User: The target is a DUF6455 domain-containing protein from Roseibium: MGWIDRMNERAALMGRMLETIDAMDPEQQGHSLARGLRTASGNCMNCKNAEACARWLDEHPEGTGMAPEICLNRTLFASWKKN

The starting antibody Fv, numbered sequentially along each chain, is: VH: QVQLQESGPGLVAPSQSLSITCTVSGFLVSHFRVNWVRQPPGKGLEWLGMIGILGKTYYNSALKSRLSISKDNSKSQVFLKMNSLHTDDTARYYCARSNYGIMEYWGQGTTVTVSS VL: DIVLTQSPASLSASVGETVTITCRASGNVDELLAWYQQKQGKSPQLLVYYADDLGDGVPSRFSGSGSGTQYSLKINSLQPDDFGSYYCQHGLIPPTFGGGTKLEIK

Backbone model:
């Protein structure tokens, strides 16, 4: 898989994750949203669990409250959601 | 490669409805959001709405009562419908794939003229 | 909804000049701001995203900057191919566009 194909795959997985856990409108306090998105994208590019991530997303077509424990962005995405 | 292409009616009478199809390739509409944007002749860009990865729709608040966006994942198509057309709806209509609100890829657009 | 105010609305410049276009938001957009170039008769093309990241294949003479409610696009050493319209756009929901800046050859 080439670098461009990997970038497209990881962008798709990250977007699917954000929508599945309903983190589309993150609350920002003490940091920029763009910085958070850059961090999350970097974590997805370096993630070794892309196949497991895709399977988990396929198993949650109606959404759920929280990213799986294998997601490097689990804590970051949780911080974007309101209580 | 990522591509989007709009197909619309060209000329439509006032009070009728507009239907435009965005056909995509190089990505799955189940994996990315698709936006609709229009541009009247000689004027700026106006966001109309978008359909999310799981099918949730969002609309421009001023136009919401007249707009409907849907998609067919198996056909790689996204649909825009606008009711109760007015001559002010004359514009070039675009579909665009976005990533977190940033519209990376745009179609060529299709011109719709609303004229009696 | 956040309103983006671009200035100037139009600008005349010569090849080789440096120009700056500004975009002011009515509320904080947290650097989730993009710039697009639109040549006459063509679709918009992404130049800058996240306020200061260049899109793929965009020449380094383009640069974006800003934070909070104030953003700018700078074009160094204008080339003939740079004339056209420029739009800012914020990516919060609902996204909105600035009114545009028309850059014309002097």
């Amino acid at each position: 898989m080439g670098w461009i194909d990997r970038m497209n795959e990881r962008a798709a997985l990250m977007g699917r994750m954000l929508e599945t856990i309903d983190a589309m409108d993150p609350e920002q306090q003490g940091h920029s949203l763009a910085r958070g998105l850059r961090t999350a994208s970097g974590n997805c590019m370096n993630c070794k669990n892309a196949e497991a991530c895709a399977r988990w997303l396929d198993e949650h077509p109606e959404g759920t409250g929280m990213a799986p424990e294998i997601c490097l962005n689990r804590t970051l995405f949780a911080s974007w959601k309101k209580n | 490669q990522v591509q989007l292409q709009e197909s619309g009616p060209g000329l439509v009478a006032p009070s009728q409805s507009l239907s435009i199809t965005c056909t995509v390739s190089g990505f799955l509409v189940s994996h990315f959001r698709v936006n609709w944007v229009r541009q009247p002749p000689g004027k700026g860009l106006e966001w109309l709405g978008m359909i999310g990865i799981l099918g949730k729709t969002y609309y421009n608040s001023a136009l919401k009562s007249r707009l409907s966006i849907s998609k067919d994942n198996s056909k790689s198509q996204v649909f825009l419908k606008m009711n109760s057309l007015h001559t002010d709806d004359t514009a070039r209509y675009y579909c665009a794939r976005s990533n977190y609100g940033i519209m990376e890829y745009w179609g060529q657009g299709t011109t719709v003229t609303v004229s009696s | 909804d956040i309103v983006l105010t671009q200035s100037p609305a139009s600008l005349s410049a010569s090849v080789g000049e440096t120009v700056t276009i500004t975009c002011r938001a009515s509320g904080n957009v947290d650097e989730l701001l993009a710039w697009y170039q639109q040549k006459q008769g063509k679709s918009p093309q992404l130049l800058v995203y996240y306020a200061d990241d260049l899109g793929d294949g965009v020449p380094s003479r383009f640069s974006g900057s800003g934070s909070g409610t104030q953003y700018s696009l700078k074009i160094n050493s204008l080339q003939p191919d740079d004339f056209g319209s420029y739009y800012c756009q914020h990516g919060l929901i609902p996204p909105t566009f600035g009114g545009g800046t028309k850059l014309e050859i002097k």

All structures and outcomes here are computed predictions and may not match real binding.

Heavy-chain R33 forms a salt bridge with target E19 and touches M24. Is the predicted effect of R33D on affinity positive, negative, or null?

Reply: About null, so the parent sequence stays. The aspartate faces target E19 with like charge, but a new contact between light-chain I93 and target P26 may compensate.

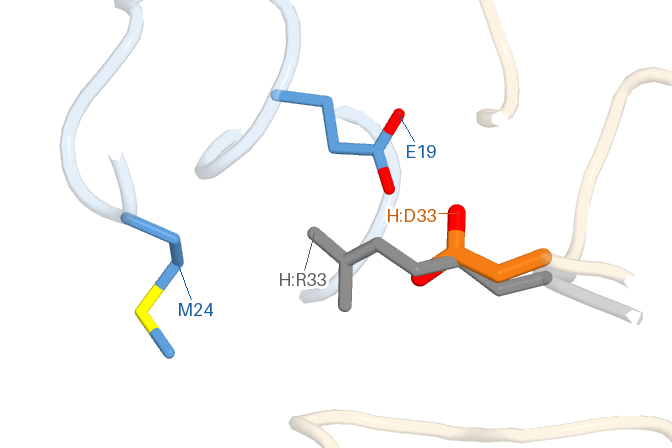
Heavy-chain R33D, old side chain gray and new orange, with target E19 and M24 in blue. The close-ups each come from a single predicted structure, whose polar contacts are dashed; the text counts only contacts that most of the models share.

User: Do heavy-chain S30G and Y58R with light-chain D52G and L92I weaken the hold? Of these, only D52 makes a substantial contact, a salt bridge to target R38.

Reply: Yes, the predicted hold is reduced. Losing that bridge may contribute, although light-chain E31 gains one to the same arginine.

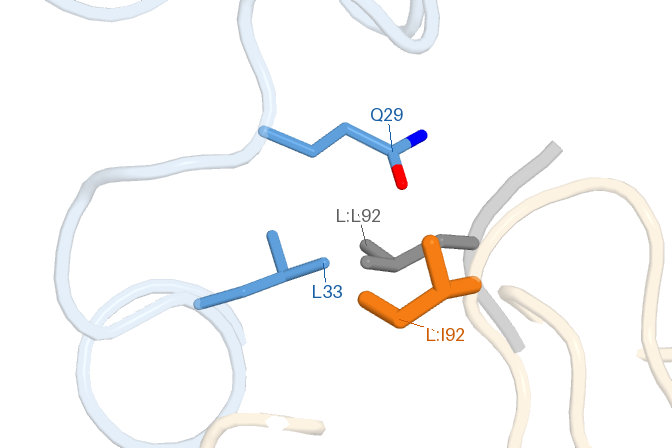
Light-chain L92I with target Q29 and L33.

User: What is expected from heavy-chain L54N and K56N with light-chain D30W and D52Y? L54 touches target E19, K56 has no steady partner, D30 meets target Q28, L33 and A34, and D52 pairs with target R38.

Reply: Diminished binding is predicted. The backbone hydrogen bond to target A34 and a salt bridge to R38 disappear, but no single substitution can be blamed.

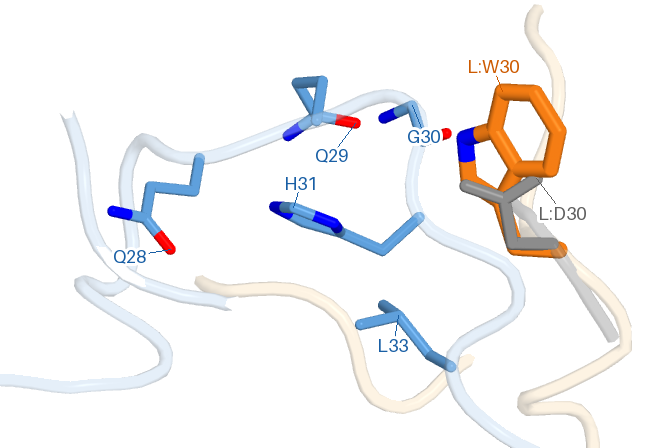
Light-chain D30W with target Q28, G30, H31 and L33.

User: Heavy-chain Y58 has no steady target contact. How does Y58L affect affinity?

Reply: Negatively, in the prediction. Leucine makes no steady contact either, while light-chain hydrogen bonds to target S32 and A34 vanish, suggesting an indirect effect.

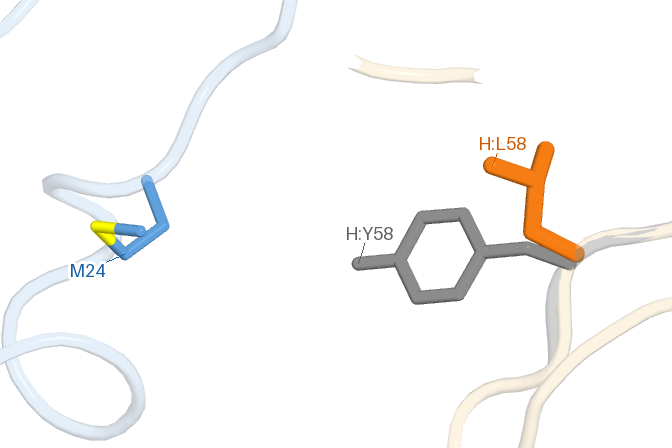
Heavy-chain Y58L with target M24.

User: Heavy-chain G101 also lacks a steady partner. Does G101S loosen the hold?

Reply: No, the modelled hold becomes firmer, and this mutant becomes the parent sequence. Serine gains no partner, but heavy-chain F32, R97 and Y100 newly reach target A11, N8 and M24 respectively, while some other contacts fade. It may reshape its loop.

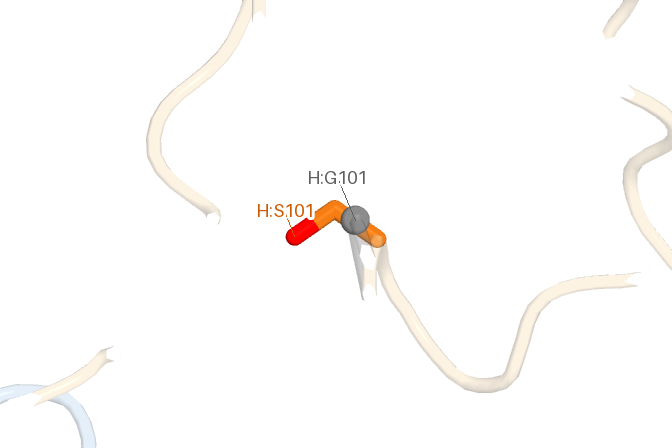
Heavy-chain G101S, with no target residue close enough to draw.

User: What is the expected outcome of heavy-chain R33Q and Y100W with light-chain L92G and I93L? R33 pairs with target E19, Y100 lies against target L18, M24, L33 and L37, and the other two only graze the target.

Reply: Binding is expected to diminish greatly. Glutamine loses the salt bridge and tryptophan loses target L33, though their individual costs are unknown.

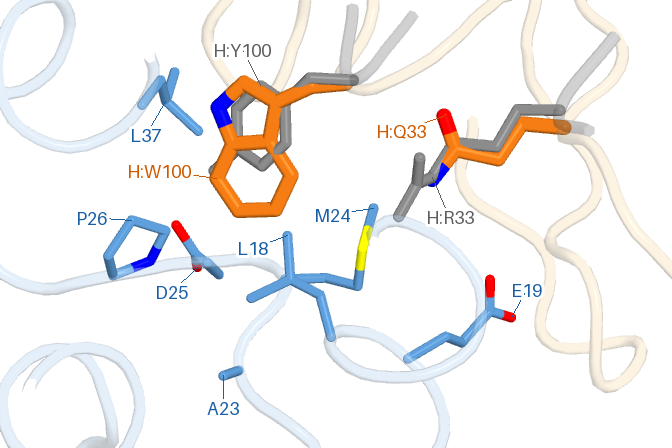
Heavy-chain Y100W and R33Q with target L18, E19, M24 and L37.

User: At that same hydrophobic patch, is heavy-chain Y100F alone positive, negative, or null?

Reply: Negative for predicted affinity. Phenylalanine trades target M24 and L33 for M14 and G15, and the contacts gained at target N8 and A11 disappear. The hydroxyl may help position the ring.

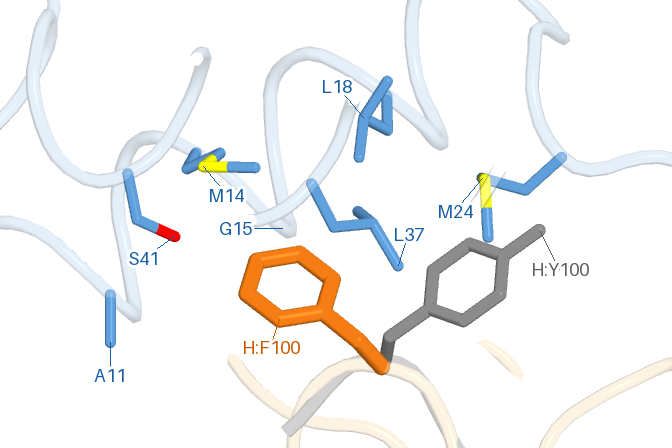
Heavy-chain Y100F with target M14, G15, L18, M24 and L37.

User: Heavy-chain F32 rests against target A11 and A12. Does F32Y reduce the hold?

Reply: Yes, the computed hold weakens. Tyrosine keeps only target A12, and heavy-chain R97 loses its hydrogen bond to target N8. The added hydroxyl may fit poorly beside these alanines.

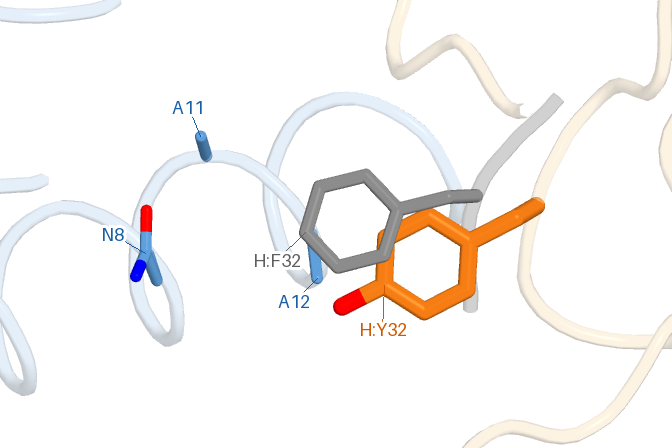
Heavy-chain F32Y with target N8, A11 and A12.

User: Light-chain L32 touches target L33 and L37. What is expected of L32M?

Reply: Improved binding is predicted, and the substitution joins the parent sequence. Methionine keeps both contacts and adds target A34, while light-chain E31 gains a salt bridge to target R38. The longer, flexible side chain may fit this helix better.

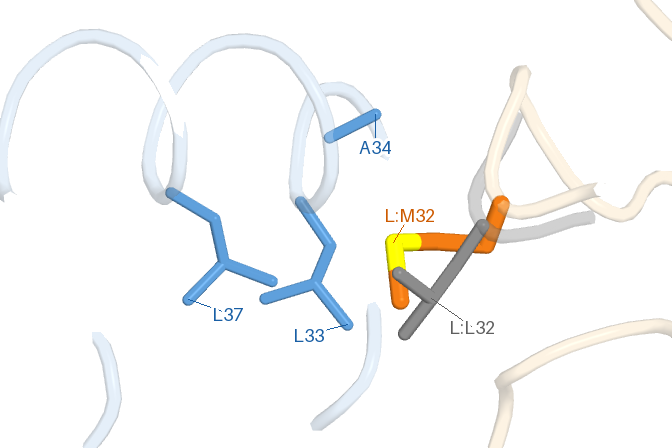
Light-chain L32M with target L33, A34 and L37.

User: Heavy-chain R33 now bonds to the backbone of target G15 besides contacting E19 and M24. What effect does R33D have here?

Reply: A negative one on predicted affinity. Aspartate gives up these contacts and again faces target E19 with like charge. Arginine's extra hydrogen bond may make it costlier to replace now.

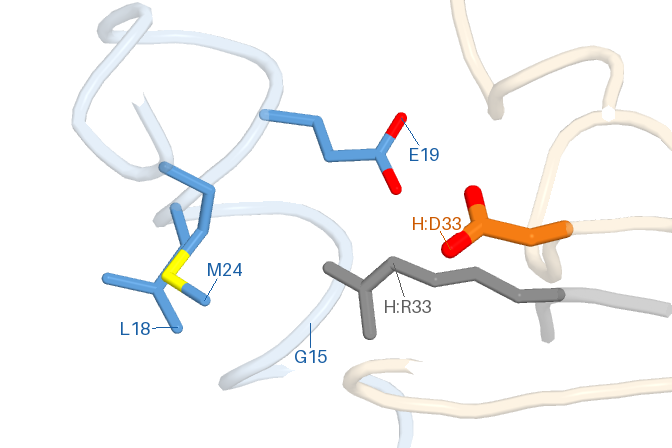
Heavy-chain R33D with target G15, E19 and M24.

User: Light-chain D30 touches target H31 and bonds to the backbone of target S32. Does D30N weaken the hold?

Reply: Yes, the predicted hold is reduced. Asparagine bonds to the backbone of target Q29 instead, and light-chain E31 loses its salt bridge, suggesting a local shift.

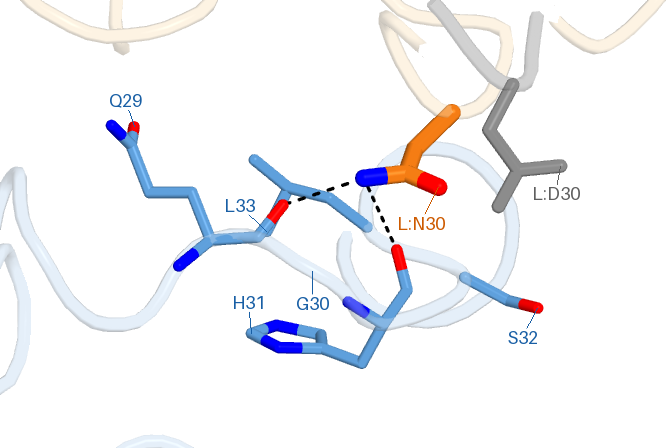
Light-chain D30N with target Q29, G30, H31 and S32.

User: What is expected from heavy-chain Y58M and Y100K with light-chain D30W and I93M? Y58 and I93 now touch target P26, I93 also bonds to target Q29, Y100 covers the hydrophobic patch, and D30 meets target H31 and S32.

Reply: Predicted binding is much weaker. Heavy-chain M58 loses target P26, and lysine reaches only target M14 and L37. A charge on this nonpolar surface is one plausible cause.

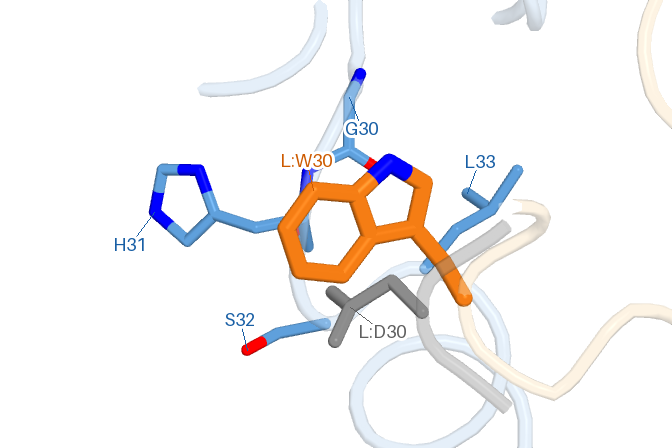
Light-chain D30W with target G30, H31 and S32.

User: Are heavy-chain R33D and Y100L with light-chain E31H and G91L positive, negative, or null? R33 and E31 pair with target E19 and R38 respectively, Y100 covers the patch, and G91 grazes target Q29.

Reply: Positive for predicted affinity, so all four enter the parent sequence. Heavy-chain L100 touches target G15 and L18, heavy-chain L54 reaches target P61 and E62, and heavy-chain H31 bonds to target R16. Both salt bridges disappear, so the contacts do not readily explain the gain.

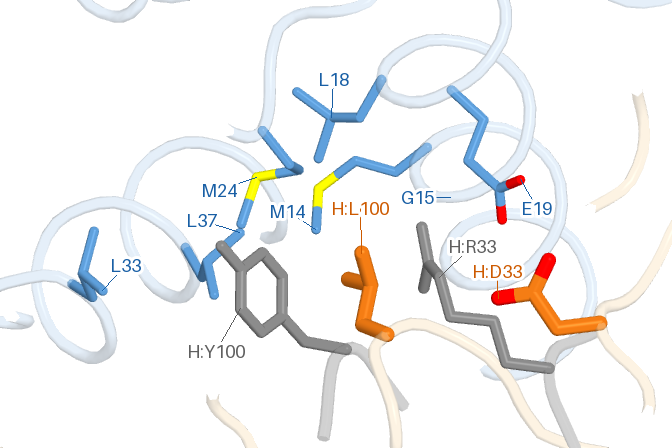
Heavy-chain Y100L and R33D with target G15, L18, E19 and M24.

User: Does heavy-chain L100P, replacing that leucine against target G15 and L18, reduce the hold?

Reply: Yes, the modelled hold drops sharply. Proline touches only target M24, and its rigid ring may distort the loop.

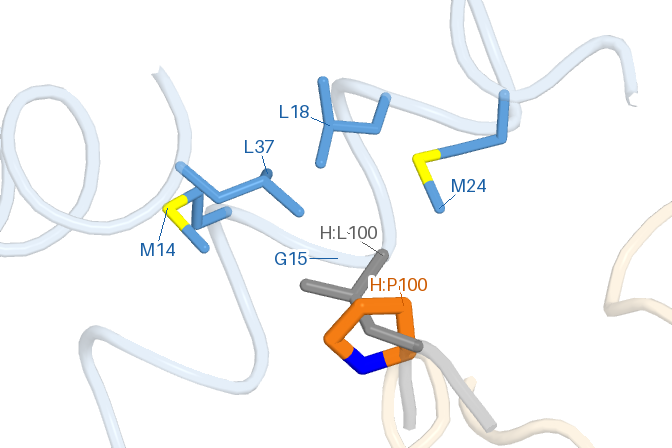
Heavy-chain L100P with target G15, L18 and M24.

User: What is expected from heavy-chain S30E with light-chain N28T, M32Y and I93Y? S30 grazes target R16, N28 has no steady partner, M32 contacts target L33, A34 and L37, and I93 touches target P26.

Reply: Greatly diminished binding is expected. Light-chain Y32 adds hydrogen bonds to the target backbone and Y93 adds target M24, yet light-chain Y50 loses its packing against target R38. The bulkier rings may disturb the fit, but the cause is unclear.

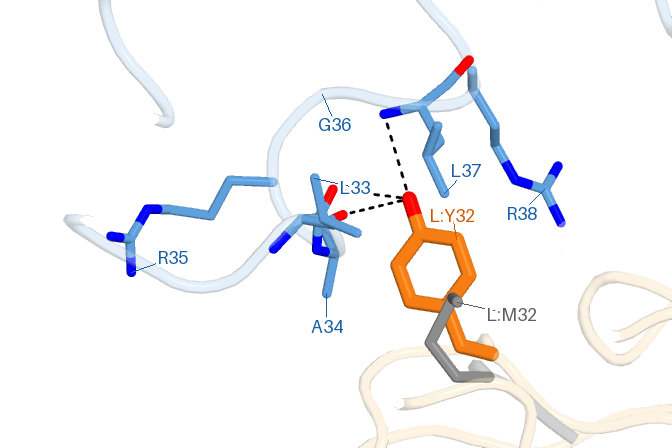
Light-chain M32Y with target L33, A34, L37 and R38.

User: Which design is best overall, and what does this target want?

Reply: The best carries heavy-chain R33D, Y100L and G101S with light-chain E31H, L32M and G91L, and is predicted to bind far better than the start: VH: QVQLQESGPGLVAPSQSLSITCTVSGFLVSHFDVNWVRQPPGKGLEWLGMIGILGKTYYNSALKSRLSISKDNSKSQVFLKMNSLHTDDTARYYCARSNLSIMEYWGQGTTVTVSS VL: DIVLTQSPASLSASVGETVTITCRASGNVDHMLAWYQQKQGKSPQLLVYYADDLGDGVPSRFSGSGSGTQYSLKINSLQPDDFGSYYCQHLLIPPTFGGGTKLEIK

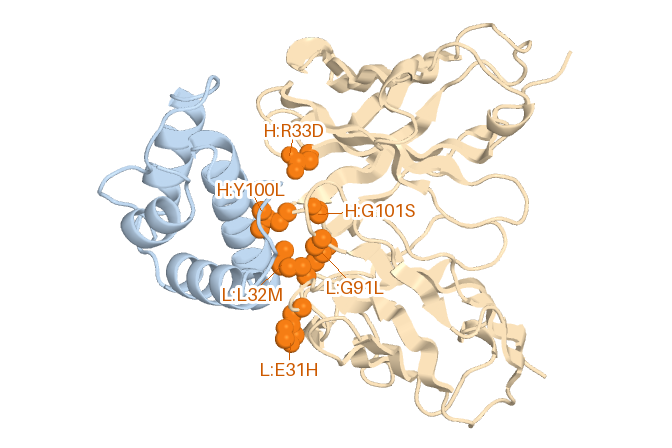
The final complex, target pale blue and binder pale orange, with substituted side chains as orange spheres.

The predictions favor nonpolar side chains along the target helices: heavy-chain F32 at target A12, heavy-chain I53 at target R16 and E19, heavy-chain L100 at target G15 and L18, and flexible light-chain M32 at target L33, A34 and L37. Around these, aromatic Y50 and acidic D52 and D53 of the light chain engage target R38, light-chain D30 bonds to the target backbone, and heavy-chain H31 bonds to target R16.

Only heavy-chain G101S, apparently indirectly, and light-chain L32M improve predicted binding as single substitutions. The other four are supported only together, and heavy-chain R33D alone is neutral or harmful.

The predictions disfavor heavy-chain L100P strongly, along with heavy-chain F32Y, Y58L and Y100F and light-chain D30N. Mutants replacing light-chain D52, or placing lysine or tryptophan at heavy-chain position 100, also fare worse, though always alongside other substitutions.